Researcher: How does a nanobody grip a surface where acidic side chains crowd around exposed nonpolar ones? The target is a cytosolic protein from Bacillales.

Target sequence: MYINMYDQQEETVTRFVGFVGNHRWDLAITQTQHFYGKCLVINIQSGRSAILNKEDLEEDKRHILAAQFGLTDEEETDELAEFLLGNLPQ

Starting nanobody: QVQLQESGGGSVQPGGSLTLSCAASGYTFSDYVMGWFRQAPGKENEGVAAIFQTGKVTTYADSVKGRFTISRDNAKDTVYLRMNSLKPEDTAIYYCASWGYDADRGIYKQYWGQGTQVTVSS

Predicted starting complex, target first:
């Protein structure tokens, strides 16, 4: 038997931001009502994405963030996390 | 109102050291990237160092790597720039800056201090 879990349409604001710290990042950040107040964050260069809020960026969860974005370097993961801490609403 | 107040500038001989401080008020300091920029006479403003919100990630201009150290104390709403092995080419007005994205309002915010002079000469 087939049923939809959801099928919704939403007009969203997507912010495209490129920044250079120790690494170069090209990100898309979409605010949406669909994911429990979290944002869809896409690394444009890698094509990897995650559904994130500020709680997901805490030190003890950064290993999860690294896996989501295919990052093996702790310094690179911290740079993404620290940037997102200043760029997500919640 | 947001205020960024630099201090610690002055004159020093080549090879000397100075530490700049920047005290912030009027906003949630820990939510913002902090940094130092400088402008020498007749030159464009250049980035010197930046430090992300928790202090774990720092970046430096190539010209100051290994000589300058940026740090922040979020309990005191203060950012520091420790400058060692100073050279005449480090002579400039140094500006504290704060920037971040206010996602609740959808706007980018940027704040600047008034600047402090650093002079490196014999």
């Amino acid at each position: 038997m087939y049923i939809n879990m959801y099928d919704q349409q939403e007009e969203t604001v997507t912010r495209f931001v490129g920044f250079v710290g120790n690494h170069r990042w090209d990100l898309a950040i979409t605010q949406t009502q669909h994911f429990y107040g979290k944002c869809l964050v896409i690394n444009i260069q890698s094509g990897r994405s995650a559904i994130l809020n500020k709680e997901d960026l805490e030190e003890d969860k950064r290993h999860i963030l690294a896996a989501q974005f295919g990052l093996t370097d702790e310094e690179e993961t911290d740079e993404l996390a620290e940037f997102l801490l200043g760029n997500l609403p919640q | 109102q947001v205020q960024l107040q630099e201090s610690g500038g002055g004159s020093v001989q080549p090879g000397g050291s100075l530490t700049l401080s920047c005290a912030a008020s009027g906003y949630t300091f820990s939510d913002y990237v902090m940094g130092w920029f400088r402008q020498a006479p007749g030159k464009e403003n250049e980035g010197v160092a930046a430090i992300f919100q928790t202090g774990k990630v720092t970046t430096y201009a190539d010209s100051v790597k290994g000589r300058f150290t940026i740090s922040r104390d979020n309990a005191k709403d203060t950012v520091y720039l420790r400058m060692n092995s100073l050279k005449p080419e480090d002579t400039a007005i140094y500006y504290c800056a704060s920037w971040g994205y206010d996602a609740d309002r959808g706007i980018y915010k940027q704040y600047w201090g008034q600047g402090t002079q650093v002079t490196v000469s014999s």

Modeller: It has to cover the nonpolar parts without stranding charges away from water. Initially, the binder's CDR2 lies against the target helix carrying Asp78, Glu79, Glu82 and Phe83, while CDR3 reaches target Arg15, Asn87 and Pro89. Numbering runs sequentially along each chain. All structures and outcomes here are computed, so they are plausible but untested.

Researcher: What does changing binder Phe52 to Leu, in CDR2, do?

Modeller: The variant ranks lower than its parent, the best design so far. Phe52 rests against target Glu82 and Phe83, and with Leu the model finds no reliable placement. A smaller, branched side chain probably cannot replace the ring's broad face.

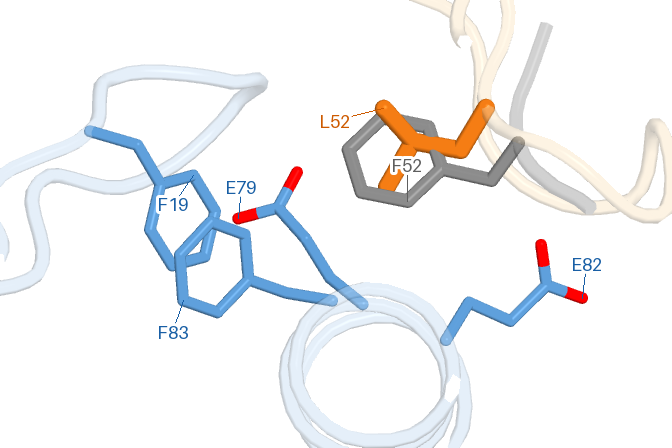
Phe52 to Leu near target Glu82 and Phe83, with the old side chain gray, the new orange and target residues blue. Throughout, dashed lines are the polar contacts of just the one model drawn; the description keeps to bonds found in a majority of the models.

Researcher: And binder Thr54 to Ser in CDR2, with Gln110 to Ser in CDR3?

Modeller: Predicted affinity is about unchanged, so the parent stays. Ser54 still hydrogen-bonds to target Glu82, but lacks Thr's backbone hydrogen bond and packing there. Neither residue at binder position 110 touches the target consistently.

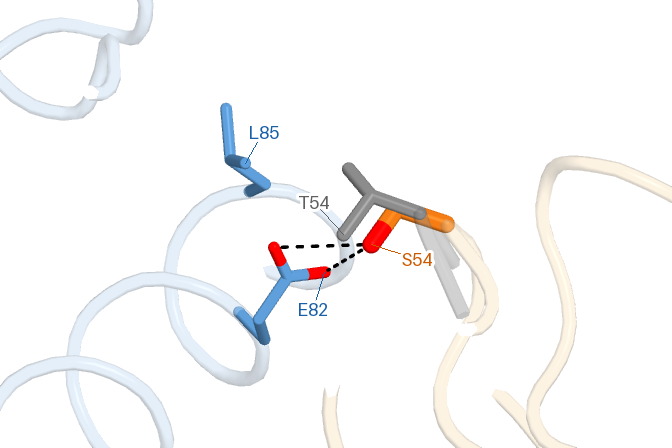
Thr54 to Ser beside target Glu82 and Leu85.

Researcher: What about Thr54 to Ser alone?

Modeller: That is predicted to bind more tightly and becomes the parent. Again only the hydrogen bond to target Glu82 remains, so the contacts don't explain the gain. The comparison suggests that the binder's Gln110 to Ser change offsets it.

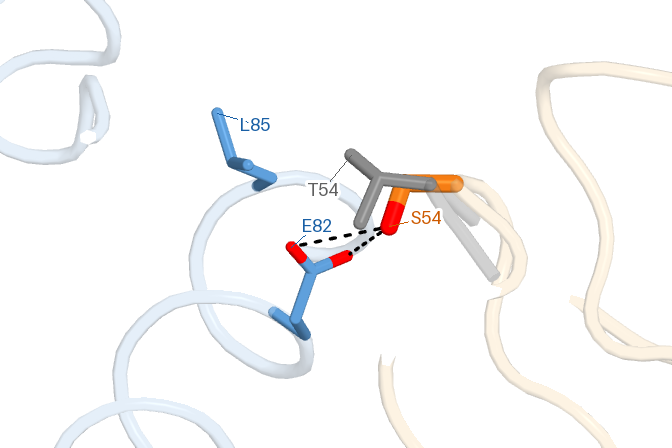
Thr54 to Ser, with target Glu82 and Leu85.

Researcher: How does binder Gln53 to Lys, in CDR2, fare?

Modeller: It is a large predicted loss. Gln53 only grazes target Glu82 and Gly86, yet Lys leaves the binding position uncertain. Perhaps its charge cannot find a partner from this angle, despite the nearby acid.

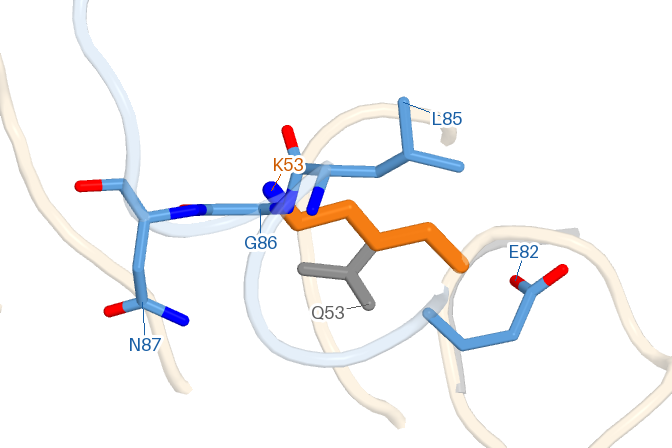
Gln53 to Lys, overlaid on the parent's pose near target Glu82 and Gly86.

Researcher: Binder Val57 to Asn, also in CDR2?

Modeller: Predicted affinity is far lower. Val57 nestles against target Asp78, Glu79 and Glu82, while the Asn variant has no dependable pose. Acidic side chains have nonpolar stems, which Val may cover better than a polar amide can.

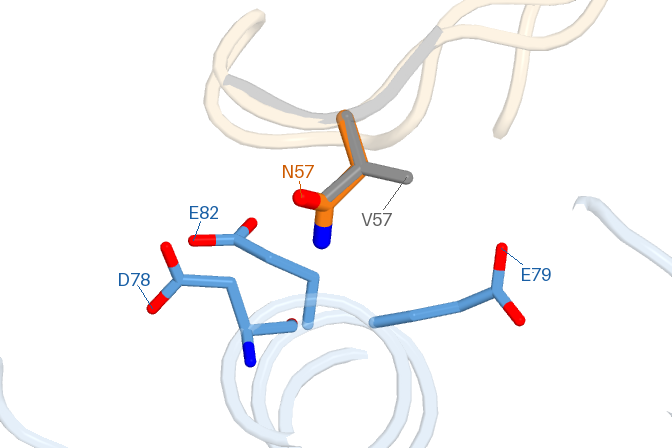
Val57 to Asn, overlaid on the parent's pose by target Asp78, Glu79 and Glu82.

Researcher: Suppose binder Phe52 goes to His and Ser54 to Asn.

Modeller: The pair ranks far lower, and the model cannot settle on a complex. His makes the ring facing target Phe83 smaller and more polar, while Asn replaces the hydroxyl bonded to target Glu82. Either could be responsible.

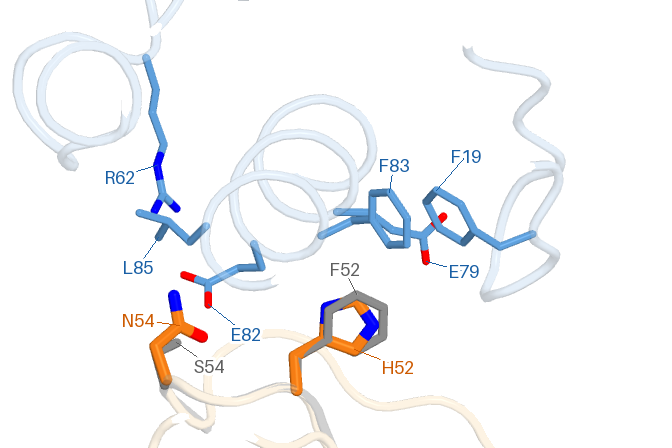
Phe52 to His and Ser54 to Asn, overlaid on the parent's pose near target Glu82 and Phe83.

Researcher: What of binder Val57 to Arg, with Tyr108 to Ser in CDR3?

Modeller: This variant is predicted to bind much more weakly. Arg replaces Val's compact contact with the acidic helix, and Ser is probably too short for Tyr108's hydrogen bond to target Arg15. No trustworthy pose emerges, and the effects cannot be separated.

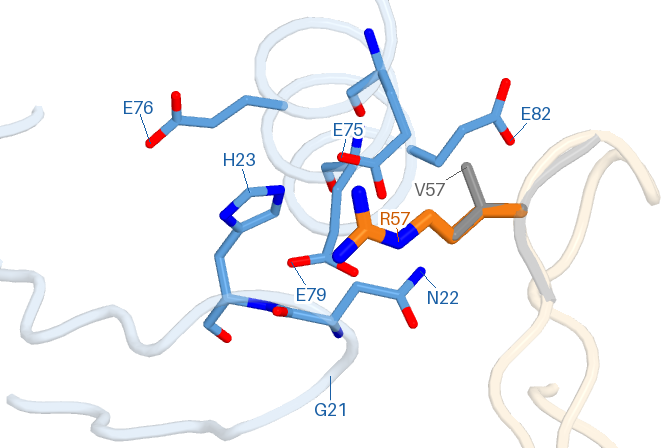
Val57 to Arg, overlaid on the parent's pose near target Glu79 and Glu82.

Researcher: And binder Phe52 to Arg, with Tyr101 to Met in CDR3?

Modeller: Together they give a large predicted loss, with no clear docking position. Aromatic rings disappear from both loops: Phe52 against target Glu82 and Phe83, and Tyr101 against target Arg15 and Asn87. Flexible chains may match those surfaces poorly, though neither change is isolated.

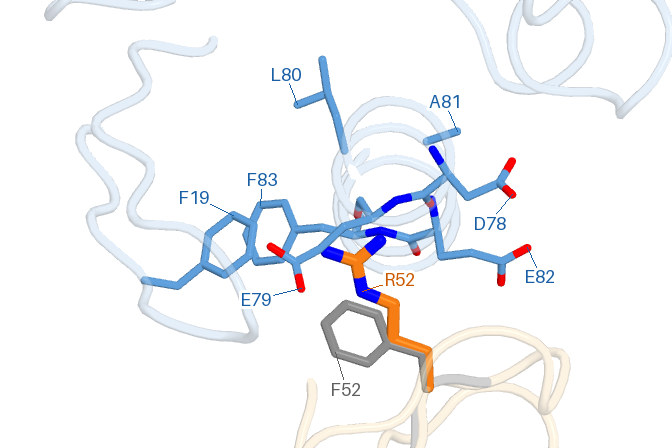
Phe52 to Arg, overlaid on the parent's pose near target Phe19, Glu82 and Phe83.

Researcher: How about binder Val57 to Lys?

Modeller: It ranks far lower and cannot be placed reliably. Although Val57 sits among the target's acids, a positive charge is no substitute. As with Asn, I infer that this spot prefers compact nonpolar contact.

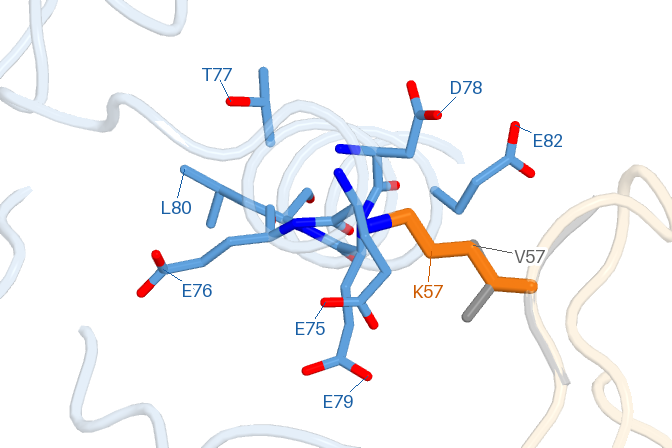
Val57 to Lys, overlaid on the parent's pose by target Asp78, Glu79 and Glu82.

Researcher: What happens with binder Lys56 to Tyr and Thr59 to Asp, both in CDR2?

Modeller: Predicted affinity is much lower, and the pose becomes uncertain. Tyr cannot make Lys56's salt bridges to target Glu59 and Asp78. Asp brings negative charge to an acidic surface, where binder Thr59 touches target Gly21. Both changes could contribute.

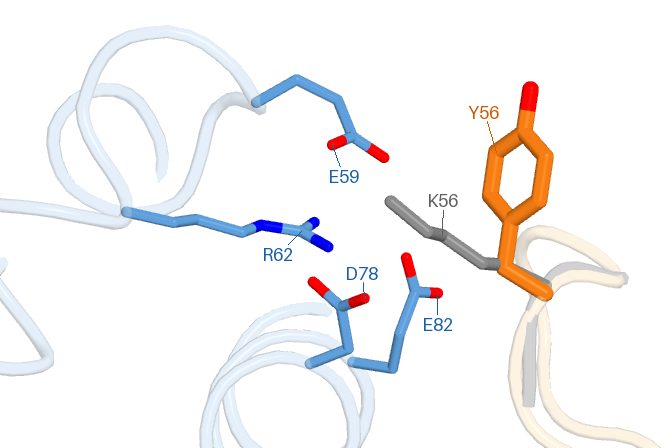
Lys56 to Tyr, overlaid on the parent's pose near target Glu59, Arg62 and Asp78.

Researcher: Binder Phe52 to Tyr, together with Val57 to Asn?

Modeller: That ranks far lower, without a convincing pose. Tyr adds a hydroxyl to the ring beside target Glu82 and Phe83. But Asn57 alone already gives a large predicted loss, so this says little about Tyr52.

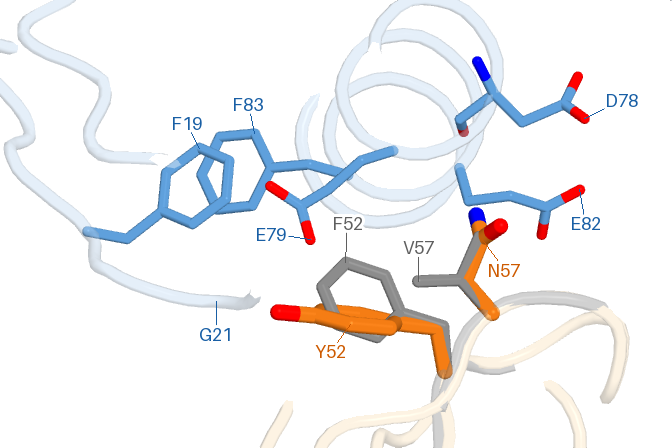
Phe52 to Tyr and Val57 to Asn, overlaid on the parent's pose near target Glu79, Glu82 and Phe83.

Researcher: What does binder Ala103 to Ser do in CDR3?

Modeller: It is predicted to bind more weakly. Both residues lie against target Pro89, so no lost contact accounts for it. The hydroxyl may give up water without finding a partner beside that nonpolar ring.

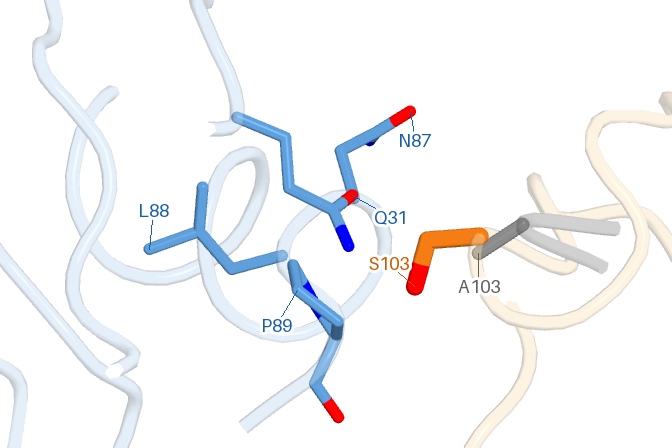
Ala103 to Ser beside target Leu88 and Pro89.

Researcher: And binder Thr59 to Ile?

Modeller: This is a predicted gain, and Ile59 is carried forward. Like Thr, it contacts target Gly21. Glycine leaves its backbone exposed, and a larger nonpolar side chain plausibly covers it better.

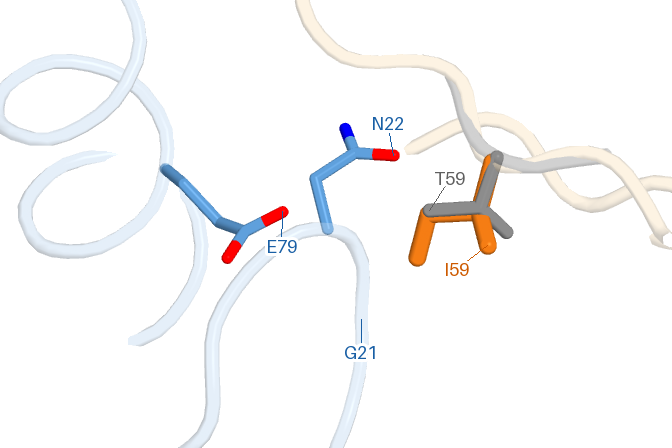
Thr59 to Ile near target Gly21 and Asn22.

Researcher: What about binder Tyr101 to Asp?

Modeller: Predicted affinity is far lower. Tyr101 leans on target Arg15, and although Asp could in principle pair with arginine, the model finds no secure arrangement. The ring's reach and flat surface seem to matter more than opposite charge.

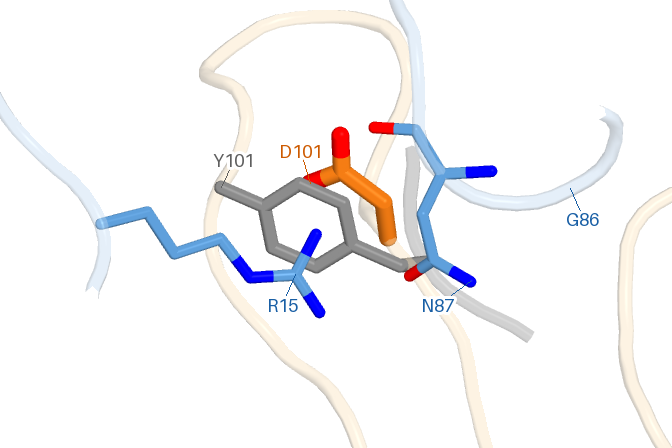
Tyr101 to Asp near target Arg15 and Asn87.

Researcher: How does binder Gln53 to Tyr compare?

Modeller: It ranks far lower. Tyr presses against target Glu82 and Gly86, which Gln only brushes, and binder Ser54 gains a backbone hydrogen bond to Glu82. Those contacts don't explain the loss, and they show that more contact need not mean tighter predicted binding.

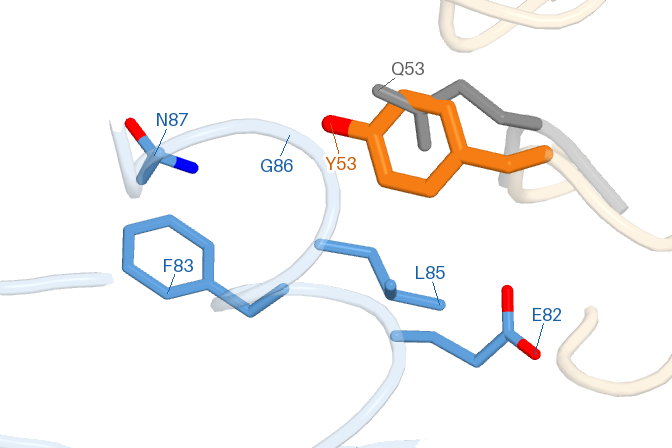
Gln53 to Tyr beside target Glu82 and Gly86.

Researcher: Suppose binder Ser54 goes to Arg, with Ile107 to Glu in CDR3.

Modeller: The variant is predicted to bind more tightly, and both changes enter the parent. Where Ser hydrogen-bonds to target Glu82, Arg forms salt bridges with target Glu59 and Glu82 and lies along Glu82 and Leu85, despite the like charge of target Arg62 nearby.

Binder Lys56 shifts its packing from target Glu59 and Asp78 to Glu82, and loses its Asp78 salt bridge. Binder position 107 has no lasting target contact either way. Arg54 offers the more visible explanation, but no variant isolates it.

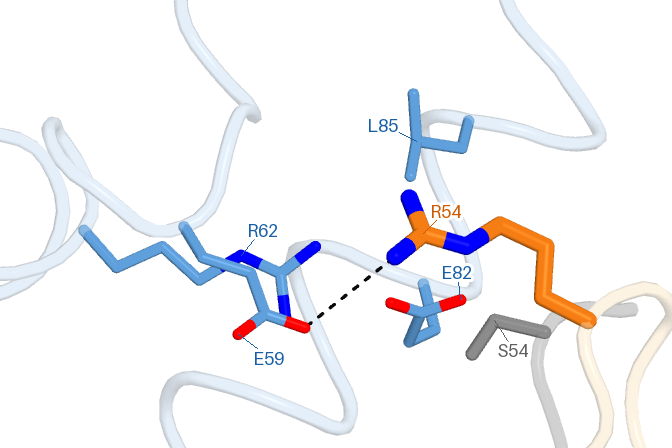
Ser54 to Arg among target Glu59, Arg62, Glu82 and Leu85.

Researcher: And binder Arg54 to His, with Ile59 to Asn?

Modeller: A large predicted loss follows, with the pose unresolved. His is shorter and mostly neutral, so it is unlikely to bridge target Glu59 and Glu82. Asn replaces the nonpolar cover over target Gly21. Their shares are unknown.

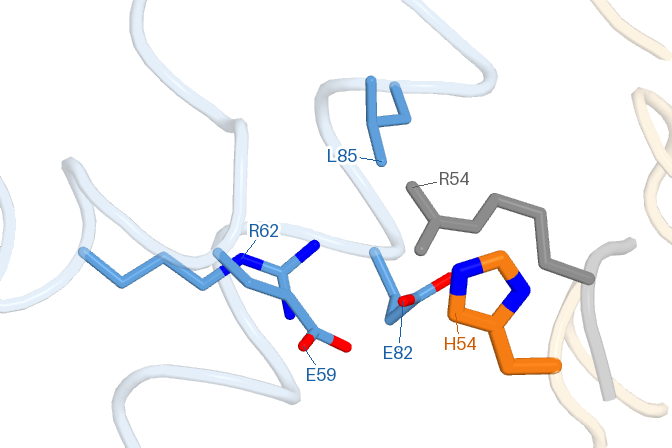
Arg54 to His, overlaid on the parent's pose near target Glu59 and Glu82.

Researcher: What of binder Gln53 to Ala, with Ala103 to Pro?

Modeller: It ranks far lower, and the nanobody shifts. In the parent, Ala103 touches target Leu88 and Pro89 and makes a backbone hydrogen bond to target Gln31. Pro, which has no backbone NH, keeps none of these. Ala53 meets target Glu82 and Leu85, whereas Gln skims Gly86.

Binder Asp31 gains a salt bridge to target Lys54 and a backbone bond to Gly86, and binder Phe52 reaches target Phe19. However, binder Arg54 loses its salt bridge to target Glu82, and Val57 its contact there. Either change could drive the shift.

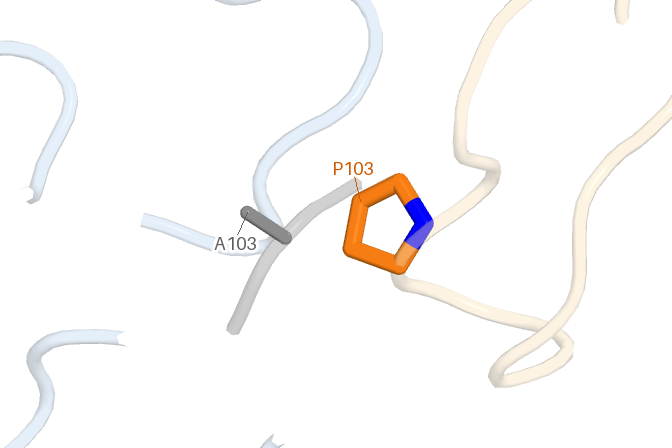
Ala103 to Pro, with the old binder laid onto the new pose and no target residue close enough to draw.

Researcher: Which design comes out best?

Modeller: The one carrying Arg54, Ile59 and Glu107. It ranks far higher than the start, with moderate confidence in its predicted interface.

Final nanobody: QVQLQESGGGSVQPGGSLTLSCAASGYTFSDYVMGWFRQAPGKENEGVAAIFQRGKVTIYADSVKGRFTISRDNAKDTVYLRMNSLKPEDTAIYYCASWGYDADRGEYKQYWGQGTQVTVSS

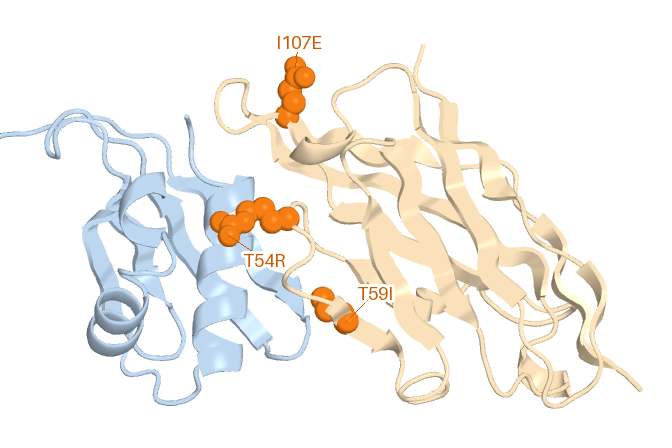
The final complex, with the target pale blue, the binder pale orange and changed side chains as orange spheres.

Researcher: So what does this target want from a binder?

Modeller: The predictions favor a CDR2 that combines nonpolar cover with well-placed positive charge. Binder Phe52 supplies a ring against target Glu82 and Phe83, Val57 a compact contact with Glu79 and Glu82, and Ile59 a cover for Gly21. Binder Arg54 and Lys56 reach the acids, though their individual worth is unresolved, and Thr58 makes a backbone hydrogen bond to target Asn22. In CDR3, the predictions favor aromatic Tyr101 against target Arg15 and small, nonpolar Ala103 against Leu88 and Pro89.

They disfavor Leu at binder position 52, Lys or Tyr at 53, Asn or Lys at 57, Asp at 101 and Ser at 103. An opposite charge nearby is not enough reason to replace a side chain that already fits.